# Tuning a minibinder against the repressor NrdR

## Starting design

The target is the transcriptional repressor NrdR from the FCB group, possibly just one domain of it, and the binder is a 92-residue minibinder.

Target: MKCPQCDQPDTRVIDSRPLTKEIGIRRRRECSACGYRFTTYEYIALSPVLVIKSNGTREEFNREKLMHSIQLSCTKRPVSLKTIQNITLEIEQKIEQLGLSEVKSSFIGEEVIHRLRQIDKVAYIRFASVYHEFKDVTEFKEEIKVLEENA

Starting binder: GLEAYLRRNAFGLIKVNYRENGSSERRPLYAVIDANGNILYISEEEYRELARKYRRRYFRDMDGSEEEAREFLRILARMPAFRRELRRRARQ

Predicted starting complex, target first:
């Protein structure tokens, strides 16, 4: 760990103690280069699942972000907030059941599409049109035709 | 075996990614900590197998030595608050 005073990377732990009110430890550290002493607070966290975006970048799975994206596709549709929340929860649970540290955004997108297709065809097409730019325009055109016939 | 024990006991799966001073690379340390304060260090393959079956996974990224990572886990395993957290999650 880098020293906050001189920025040298060689610091050592001189004392470690458990925190009293939180799940974590407090450490005293000393820089080998300049002798500066400082305190670090160190915690354990539940593992986040990382989402691999289509451009190869990674971000943490965020339940609220997923729910908001579904809500946008359901704008002015007869789809309750409770239904949207249930879809979000089911997808989160499925991701957790995989036990993987990373999932592709395409997996999450397919899970949303599968569920919206059963609930509201307009919401499904709205979501799919934004999402499927990564796949095949022909498939989107076919789904749009089905929606137009049923509208 | 290990799975039979884990099915009867509250526990957490732990991954600590540590980076030694001067290293450009983080290295993983995998462990199981139960609510009785026991620590079992496991291989990556064992961790992946258990992580497919159990959602009680914890992590920490840190700059420091493997010994600092192991000490962190020893202190964590002795904390009553962490043991209570493990028991609470075992009921979910």
């Amino acid at each position: 760990m880098k020293c906050p005073q001189c920025d040298q990377p060689d610091t050592r732990v001189i004392d470690s103690r458990p925190l009293t009110k939180e799940i974590g430890i407090r450490r005293r550290r000393e820089c080998s280069a300049c002798g500066y002493r400082f305190t670090t607070y160190e915690y354990i966290a539940l593992s986040p699942v990382l989402v691999i975006k289509s451009n190869g970048t990674r971000e943490e799975f965020n339940r609220e972000k997923l729910m908001h994206s579904i809500q946008l596709s359901c704008t002015k549709r007869p789809v309750s907030l409770k239904t949207i929340q249930n879809i979000t929860l089911e997808i989160e649970q499925k991701i957790e059941q995989l036990g993987l540290s990373e999932v592709k955004s395409s997996f999450i997108g397919e899970e949303v599409i599968h569920r919206l297709r059963q609930i509201d065809k307009v919401a499904y097409i709205r979501f799919a049109s934004v999402y499927h730019e990564f796949k095949d325009v022909t498939e989107f055109k076919e789904e749009i035709k089905v929606l137009e016939e049923n509208a | 075996g290990l799975e039979a024990y884990l099915r009867r006991n509250a526990f957490g799966l732990i991954k600590v990614n540590y980076r030694e001073n001067g290293s450009s690379e983080r290295r993983p340390l995998y462990a199981v900590i139960d609510a009785n304060g026991n620590i079992l260090y496991i291989s990556e393959e064992e961790y992946r197998e258990l992580a497919r079956k159990y959602r009680r996974r914890y992590f920490r990224d840190m700059d420091g030595s493997e010994e600092e990572a192991r000490e962190f886990l020893r202190i964590l395993a002795r904390m009553p608050a962490f043991r209570r957290e493990l028991r609470r999650r075992a009921r979910q």

Structures and outcomes here all come from computation, and no affinity is measured.

The binder's strand 4 runs alongside target residues 42–48, with F59 and R57 pairing backbone to backbone with the target's A45 and S47. Helix 3 lies across the target's strands, where binder F72 and I75 meet target I25 and binder E68 and E71 face target arginines. Helix 4 reaches the target's I23 and L46. Each trial changes the working design, the best binder so far.

## Helix 3 and the target's arginines

Trial 1 is E71L. The helix 3 glutamate hydrogen-bonds to target S16 and forms a salt bridge with target R27. Predicted binding deteriorates after E71L. The variant cannot be placed reliably, so its contacts are unknown, but leucine can supply neither polar interaction, which is the likely cost.

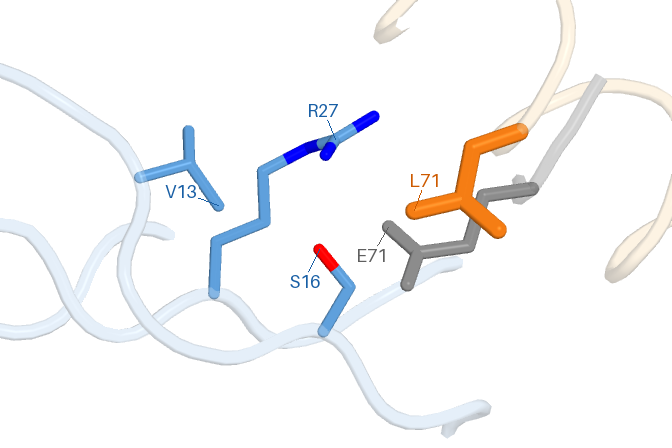
E71L near target V13, S16 and R27, with the old side chain gray, the new one orange and target residues blue. These views use one predicted model apiece and draw its polar contacts as dashes; only those that persist from model to model count as bonds in the text.

Trial 2 is E68D, a helical turn away. E68 rests against target V13, forms a salt bridge with target R29 and hydrogen-bonds through its backbone to target R27. The computed call on E68D is better, and it joins the working design. Aspartate keeps the V13 and R27 contacts but gives up the salt bridge. The backbone of binder D63 now bonds to R29, binder N21 switches from the backbone of target P9 to that of T11, and binder R60 loses its salt bridge with target E42. The shorter side chain may let this region settle differently, though no single contact explains the gain.

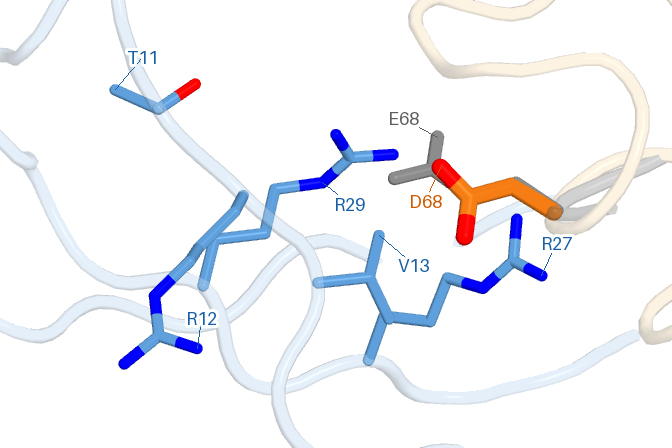
E68D with target T11, R12, V13, R27 and R29.

Trial 3 is E71N, replacing the glutamate that links target S16 and R27. With E71N, the binder likely ranks far below the working design. Asparagine hydrogen-bonds to both residues, but it is shorter and neutral, so the salt bridge is gone. Together with leucine, this suggests that the site needs glutamate's charge, and perhaps its reach.

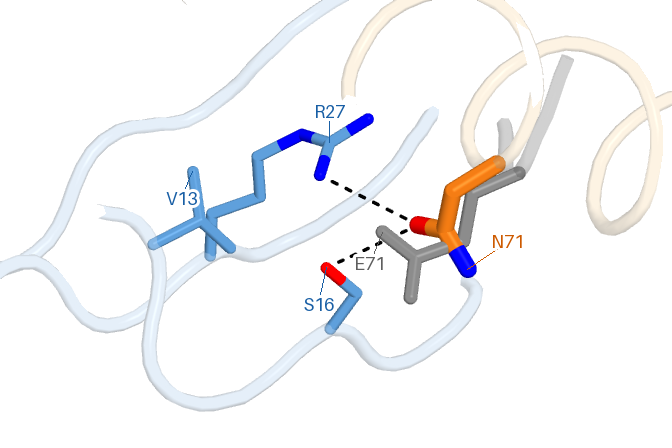
E71N with target V13, S16 and R27.

## Around the target's I44, A45 and L46

Trial 4 is R89H, in helix 4, where the arginine leans on target L46. Carrying R89H, the binder is probably about as strong as the working design, which stays unchanged. Histidine makes no lasting contact with the target, while binder R56 moves against L46. The R89 contact appears to be replaceable.

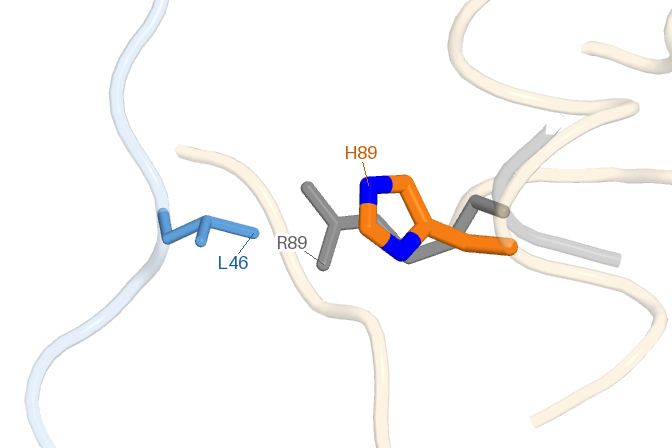
R89H with target L46.

Trial 5 is F59Y, in strand 4. F59 pairs with the backbone of target A45 and lies against target S47. Modelled binding deteriorates after F59Y. Tyrosine keeps both contacts, but binder Y58 loses touch with A45, and binder R57 loses its hydrogen bond to the backbone of target G99. The added hydroxyl may nudge the strand, although the contacts at 59 itself show no cause.

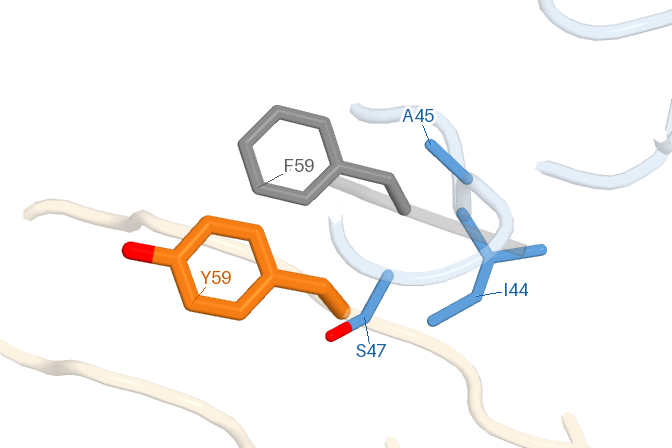
F59Y with target I44, A45 and S47.

Trial 6 is Y58E. This strand 4 tyrosine covers target I44, A45 and L46. For Y58E, the predicted call is worse. The binder shifts: E58 pairs with the A45 backbone, and binder R57 and F59 lose their strand pairing. New contacts from binder R52 and K53 to the target's L100–S101 loop do not make up for it. A charged side chain is probably a poor cover for this nonpolar patch.

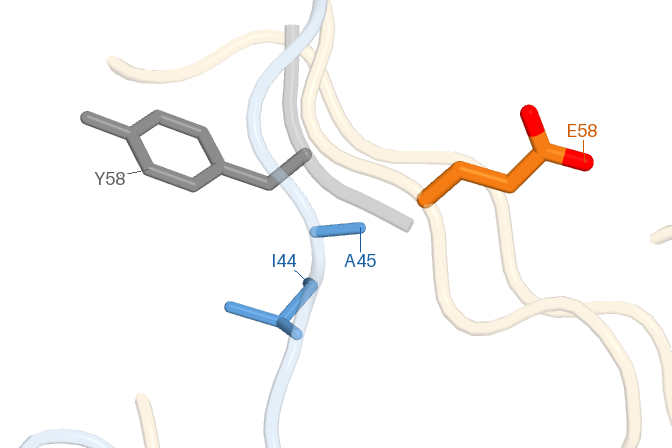
Y58E with target I44 and A45, the old binder laid onto the new pose.

Trial 7 is Y58F/F59M, changing both the ring over target I44–L46 and its neighbor, which contacts target A45 and S47. With Y58F/F59M, the binder is expected to rank far below the working design. No trustworthy placement emerges. Flexible methionine may support the strand less well than a ring, but this trial cannot separate the two substitutions.

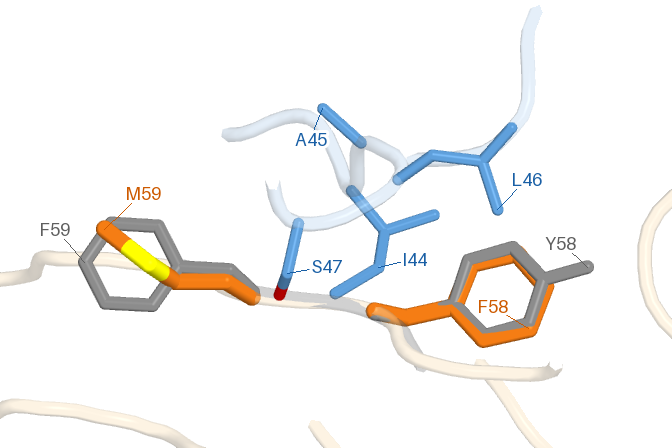
Y58F/F59M with target I44, A45, L46 and S47, the variant laid onto the earlier design's pose.

Trial 8 is Y58V, again replacing the tyrosine over target I44–L46. Carrying Y58V, the binder is probably much weaker than the working design. Its position on the target is uncertain. Valine is nonpolar and suits strands, but is presumably too small to span the patch as a ring does.

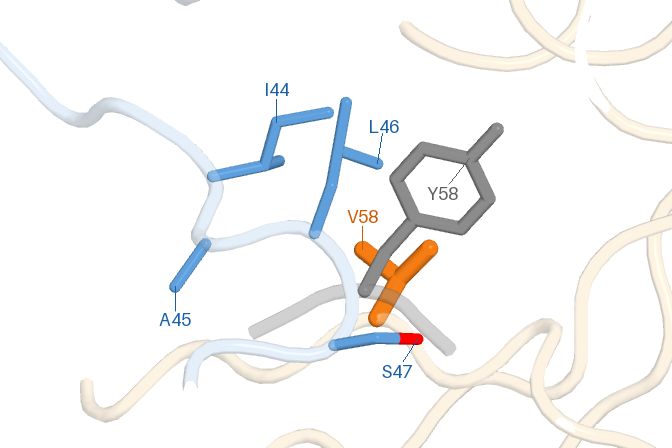
Y58V with target I44, A45, L46 and S47.

## The target's loops near S101 and I23

Trial 9 is A51G, in helix 2, where alanine only grazes target G99 and L100. Predicted binding improves after A51G, and the working design takes it on. Glycine itself merely brushes target S101, but the backbones of binder R52 and K53 now hydrogen-bond to that serine, while the bond from binder R57 to target G99 is lost. Glycine's flexibility may let the end of the helix and the following loop fit against the target.

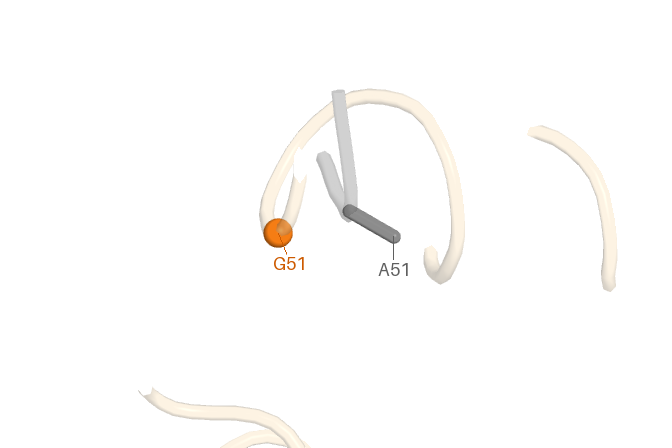
A51G with the old binder laid onto the new pose and no target residue close enough to draw.

Trial 10 is F82D/Q92L. F82, in helix 4, sits against target I23, and the terminal Q92 lightly touches target E96, Q97 and G99. The computed call on F82D/Q92L is much worse. The variant finds no dependable position. A charge beside I23 is a plausible cause, but a contribution from Q92L cannot be excluded.

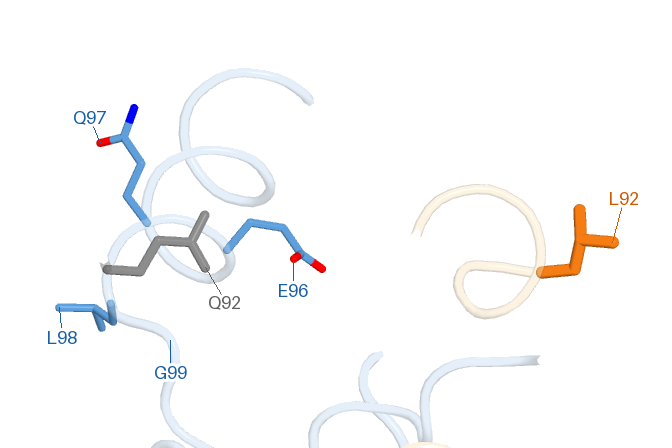
Q92L with target E96, Q97, L98 and G99, the variant laid onto the earlier design's pose.

Trial 11 is G51D/R60L. G51 skims target S101, while R60, in strand 4, lies against target E42 and hydrogen-bonds to the backbone of target Y43. With G51D/R60L, the binder likely ranks below the working design. D51 hydrogen-bonds to S101, but the backbone bonds from binder R52 and K53 to that serine disappear. L60 keeps only the E42 contact. Losing glycine may undo the loop's fit, though either substitution could be responsible.

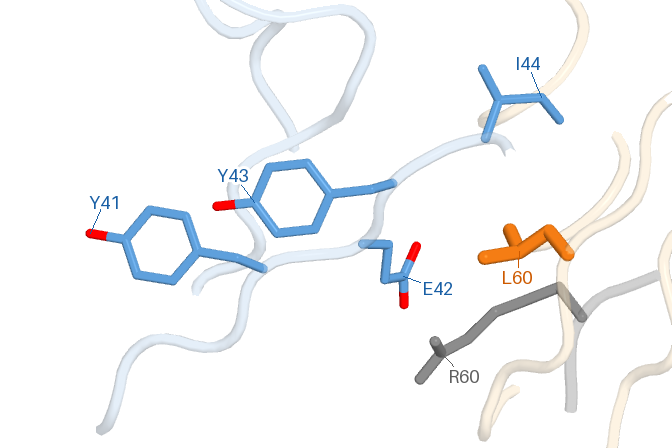
R60L with target Y41, E42, Y43 and I44.

Trial 12 is F82Y, adding a hydroxyl to the ring against target I23. Carrying F82Y, the binder is predicted to be far weaker than the working design. Tyrosine still meets I23 and binder I14 gains contact with target I44, but binder R52 and K53 lose their bonds to target S101. The site may tolerate polarity poorly, which would also fit F82D. The local contacts do not explain the size of the drop.

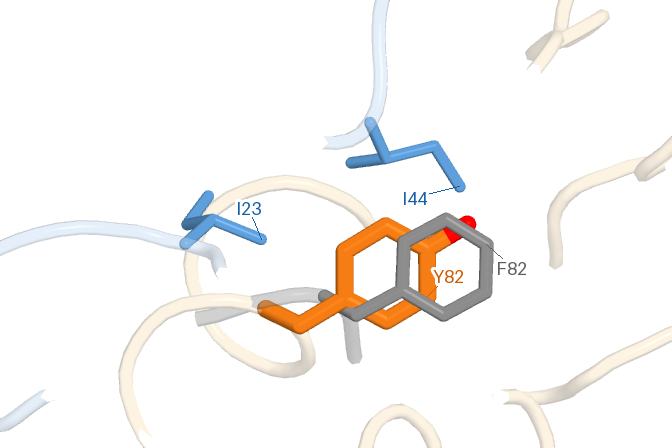
F82Y with target I23 and I44.

## Strand 4 and the binder's loops

Trial 13 is Y58F/R60V. Y58 covers target I44–L46, and R60 contacts target E42 and the backbone of Y43. Modelled binding improves after Y58F/R60V, and both substitutions are carried forward. F58 covers the same patch, while V60 nestles against target Y43 and I44. The backbones of binder G51, Y54 and R55 gain hydrogen bonds to target S101, and binder E85 draws away from target I23. Compact, strand-favoring valine may suit this nonpolar surface, but the pair alone does not show which change matters.

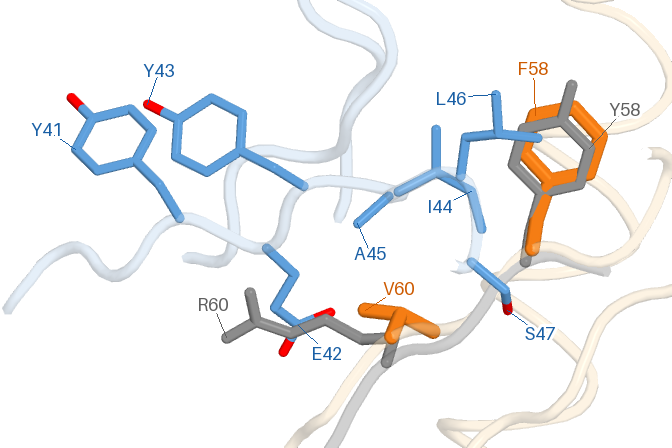
Y58F/R60V with target Y41 through S47.

Trial 14 is Y54F/E85D. The loop residue Y54 rests on target L100 and bonds through its backbone to target S101, while E85, in helix 4, scarcely reaches target I23. For Y54F/E85D, the predicted call is worse. D85 now meets I23, but F54 has no persistent target contact. Binder K53 loses its pairing with S101, and binder R55 lets go of target L46 and S47. The loop appears to loosen, though neither substitution is tested alone.

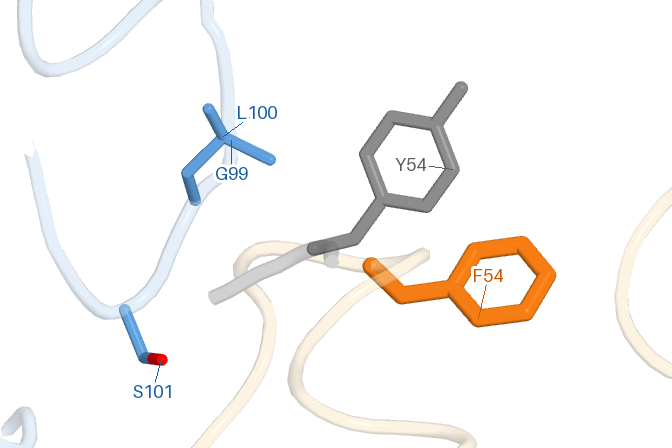
Y54F with target G99, L100 and S101.

Trial 15 is F58Y, restoring the hydroxyl to the ring over target I44–L46. With F58Y, the binder likely ranks alongside the working design, which keeps F58. Tyrosine covers the same residues, although binder F59 loses contact with target L46. Since either ring serves, R60V probably accounts for the gain in trial 13, and F59M becomes the likelier cause of the loss in trial 7.

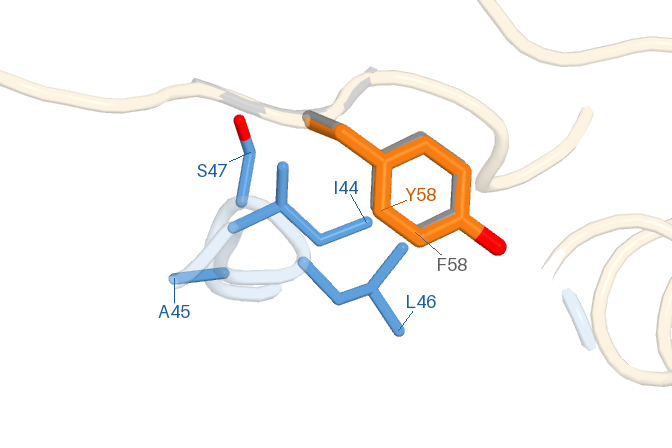
F58Y with target I44, A45, L46 and S47.

Trial 16 is N21E/R57Y. The loop residue N21 hydrogen-bonds to target D10 and the backbones of target M1 and T11, while R57 bonds through its backbone to target S47. Carrying N21E/R57Y, the binder is probably much weaker than the working design. E21 bonds to the D10 and T11 backbones but brings its negative charge close to that of D10. Y57 keeps the strand pairing, yet binder K53 and Y54 lose their hold on target L100 and S101. Repulsion and a displaced loop could each contribute.

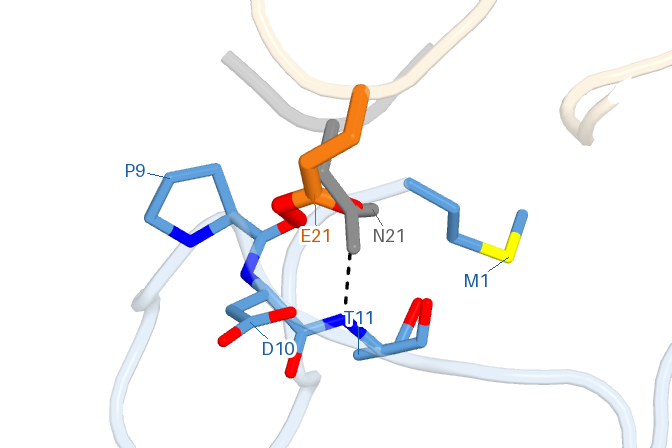
N21E with target M1, P9, D10 and T11.

Trial 17 is R57Y alone, at the residue paired with target S47. Predicted binding deteriorates sharply after R57Y. Tyrosine makes only glancing contact with target A45 and S47, and binder K53 and Y54 again release target L100 and S101. This substitution is enough for a large loss, so the effect of N21E remains unknown. Arginine may help position the preceding loop, something its backbone contacts alone would not reveal.

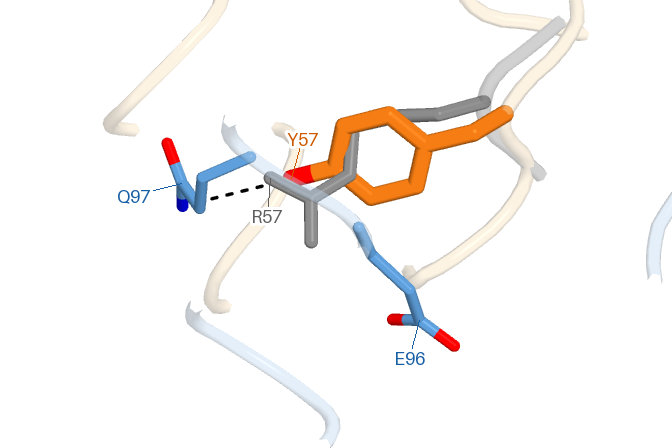
R57Y with target E96 and Q97, the old binder laid onto the new pose.

## The resulting design

The best design carries A51G/Y58F/R60V/E68D. It is predicted to bind far better than the starting design, and its interface is modelled with confidence.

Final binder: GLEAYLRRNAFGLIKVNYRENGSSERRPLYAVIDANGNILYISEEEYRELGRKYRRRFFVDMDGSEEDAREFLRILARMPAFRRELRRRARQ

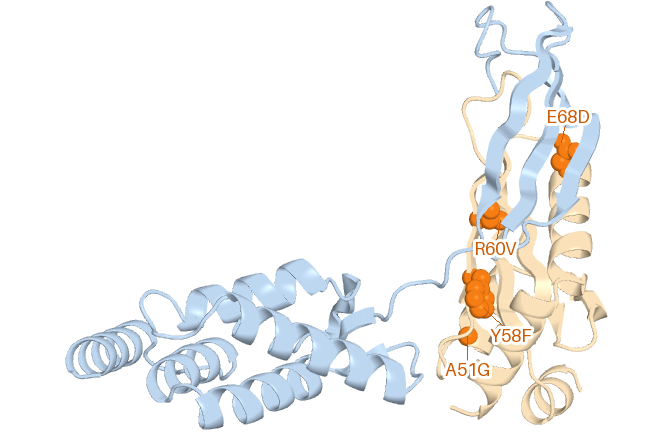
The whole final complex, with the target pale blue, the binder pale orange and side chains that differ from the start as orange spheres.

## What NrdR wants from a binder

The predictions favor a binder strand paired with target A45 and S47, with nonpolar side chains over target Y43–L46. That means phenylalanine or tyrosine at binder position 58, phenylalanine at 59 and valine at 60, with arginine kept at 57. They disfavor a small or charged residue at 58, and tyrosine at 57 or 59.

On helix 3, they favor glutamate at 71, facing target S16 and R27, over leucine or asparagine. At 68 they favor the shorter aspartate, even without a salt bridge. Binder F72, I75, L76 and M79 supply nonpolar contacts across target P18, I23, I25 and I44, though none is varied here. Beside I23, phenylalanine is preferred at 82 and polar replacements appear best avoided, whereas position 89 tolerates histidine.

At the target's G99–S101 loop, the predictions favor glycine at binder position 51 and a following loop, including Y54 and R55, that lies close enough for backbone hydrogen bonds. Several variants modelled as weaker lose this fit after distant substitutions, so even a conservative change needs judging across the whole interface.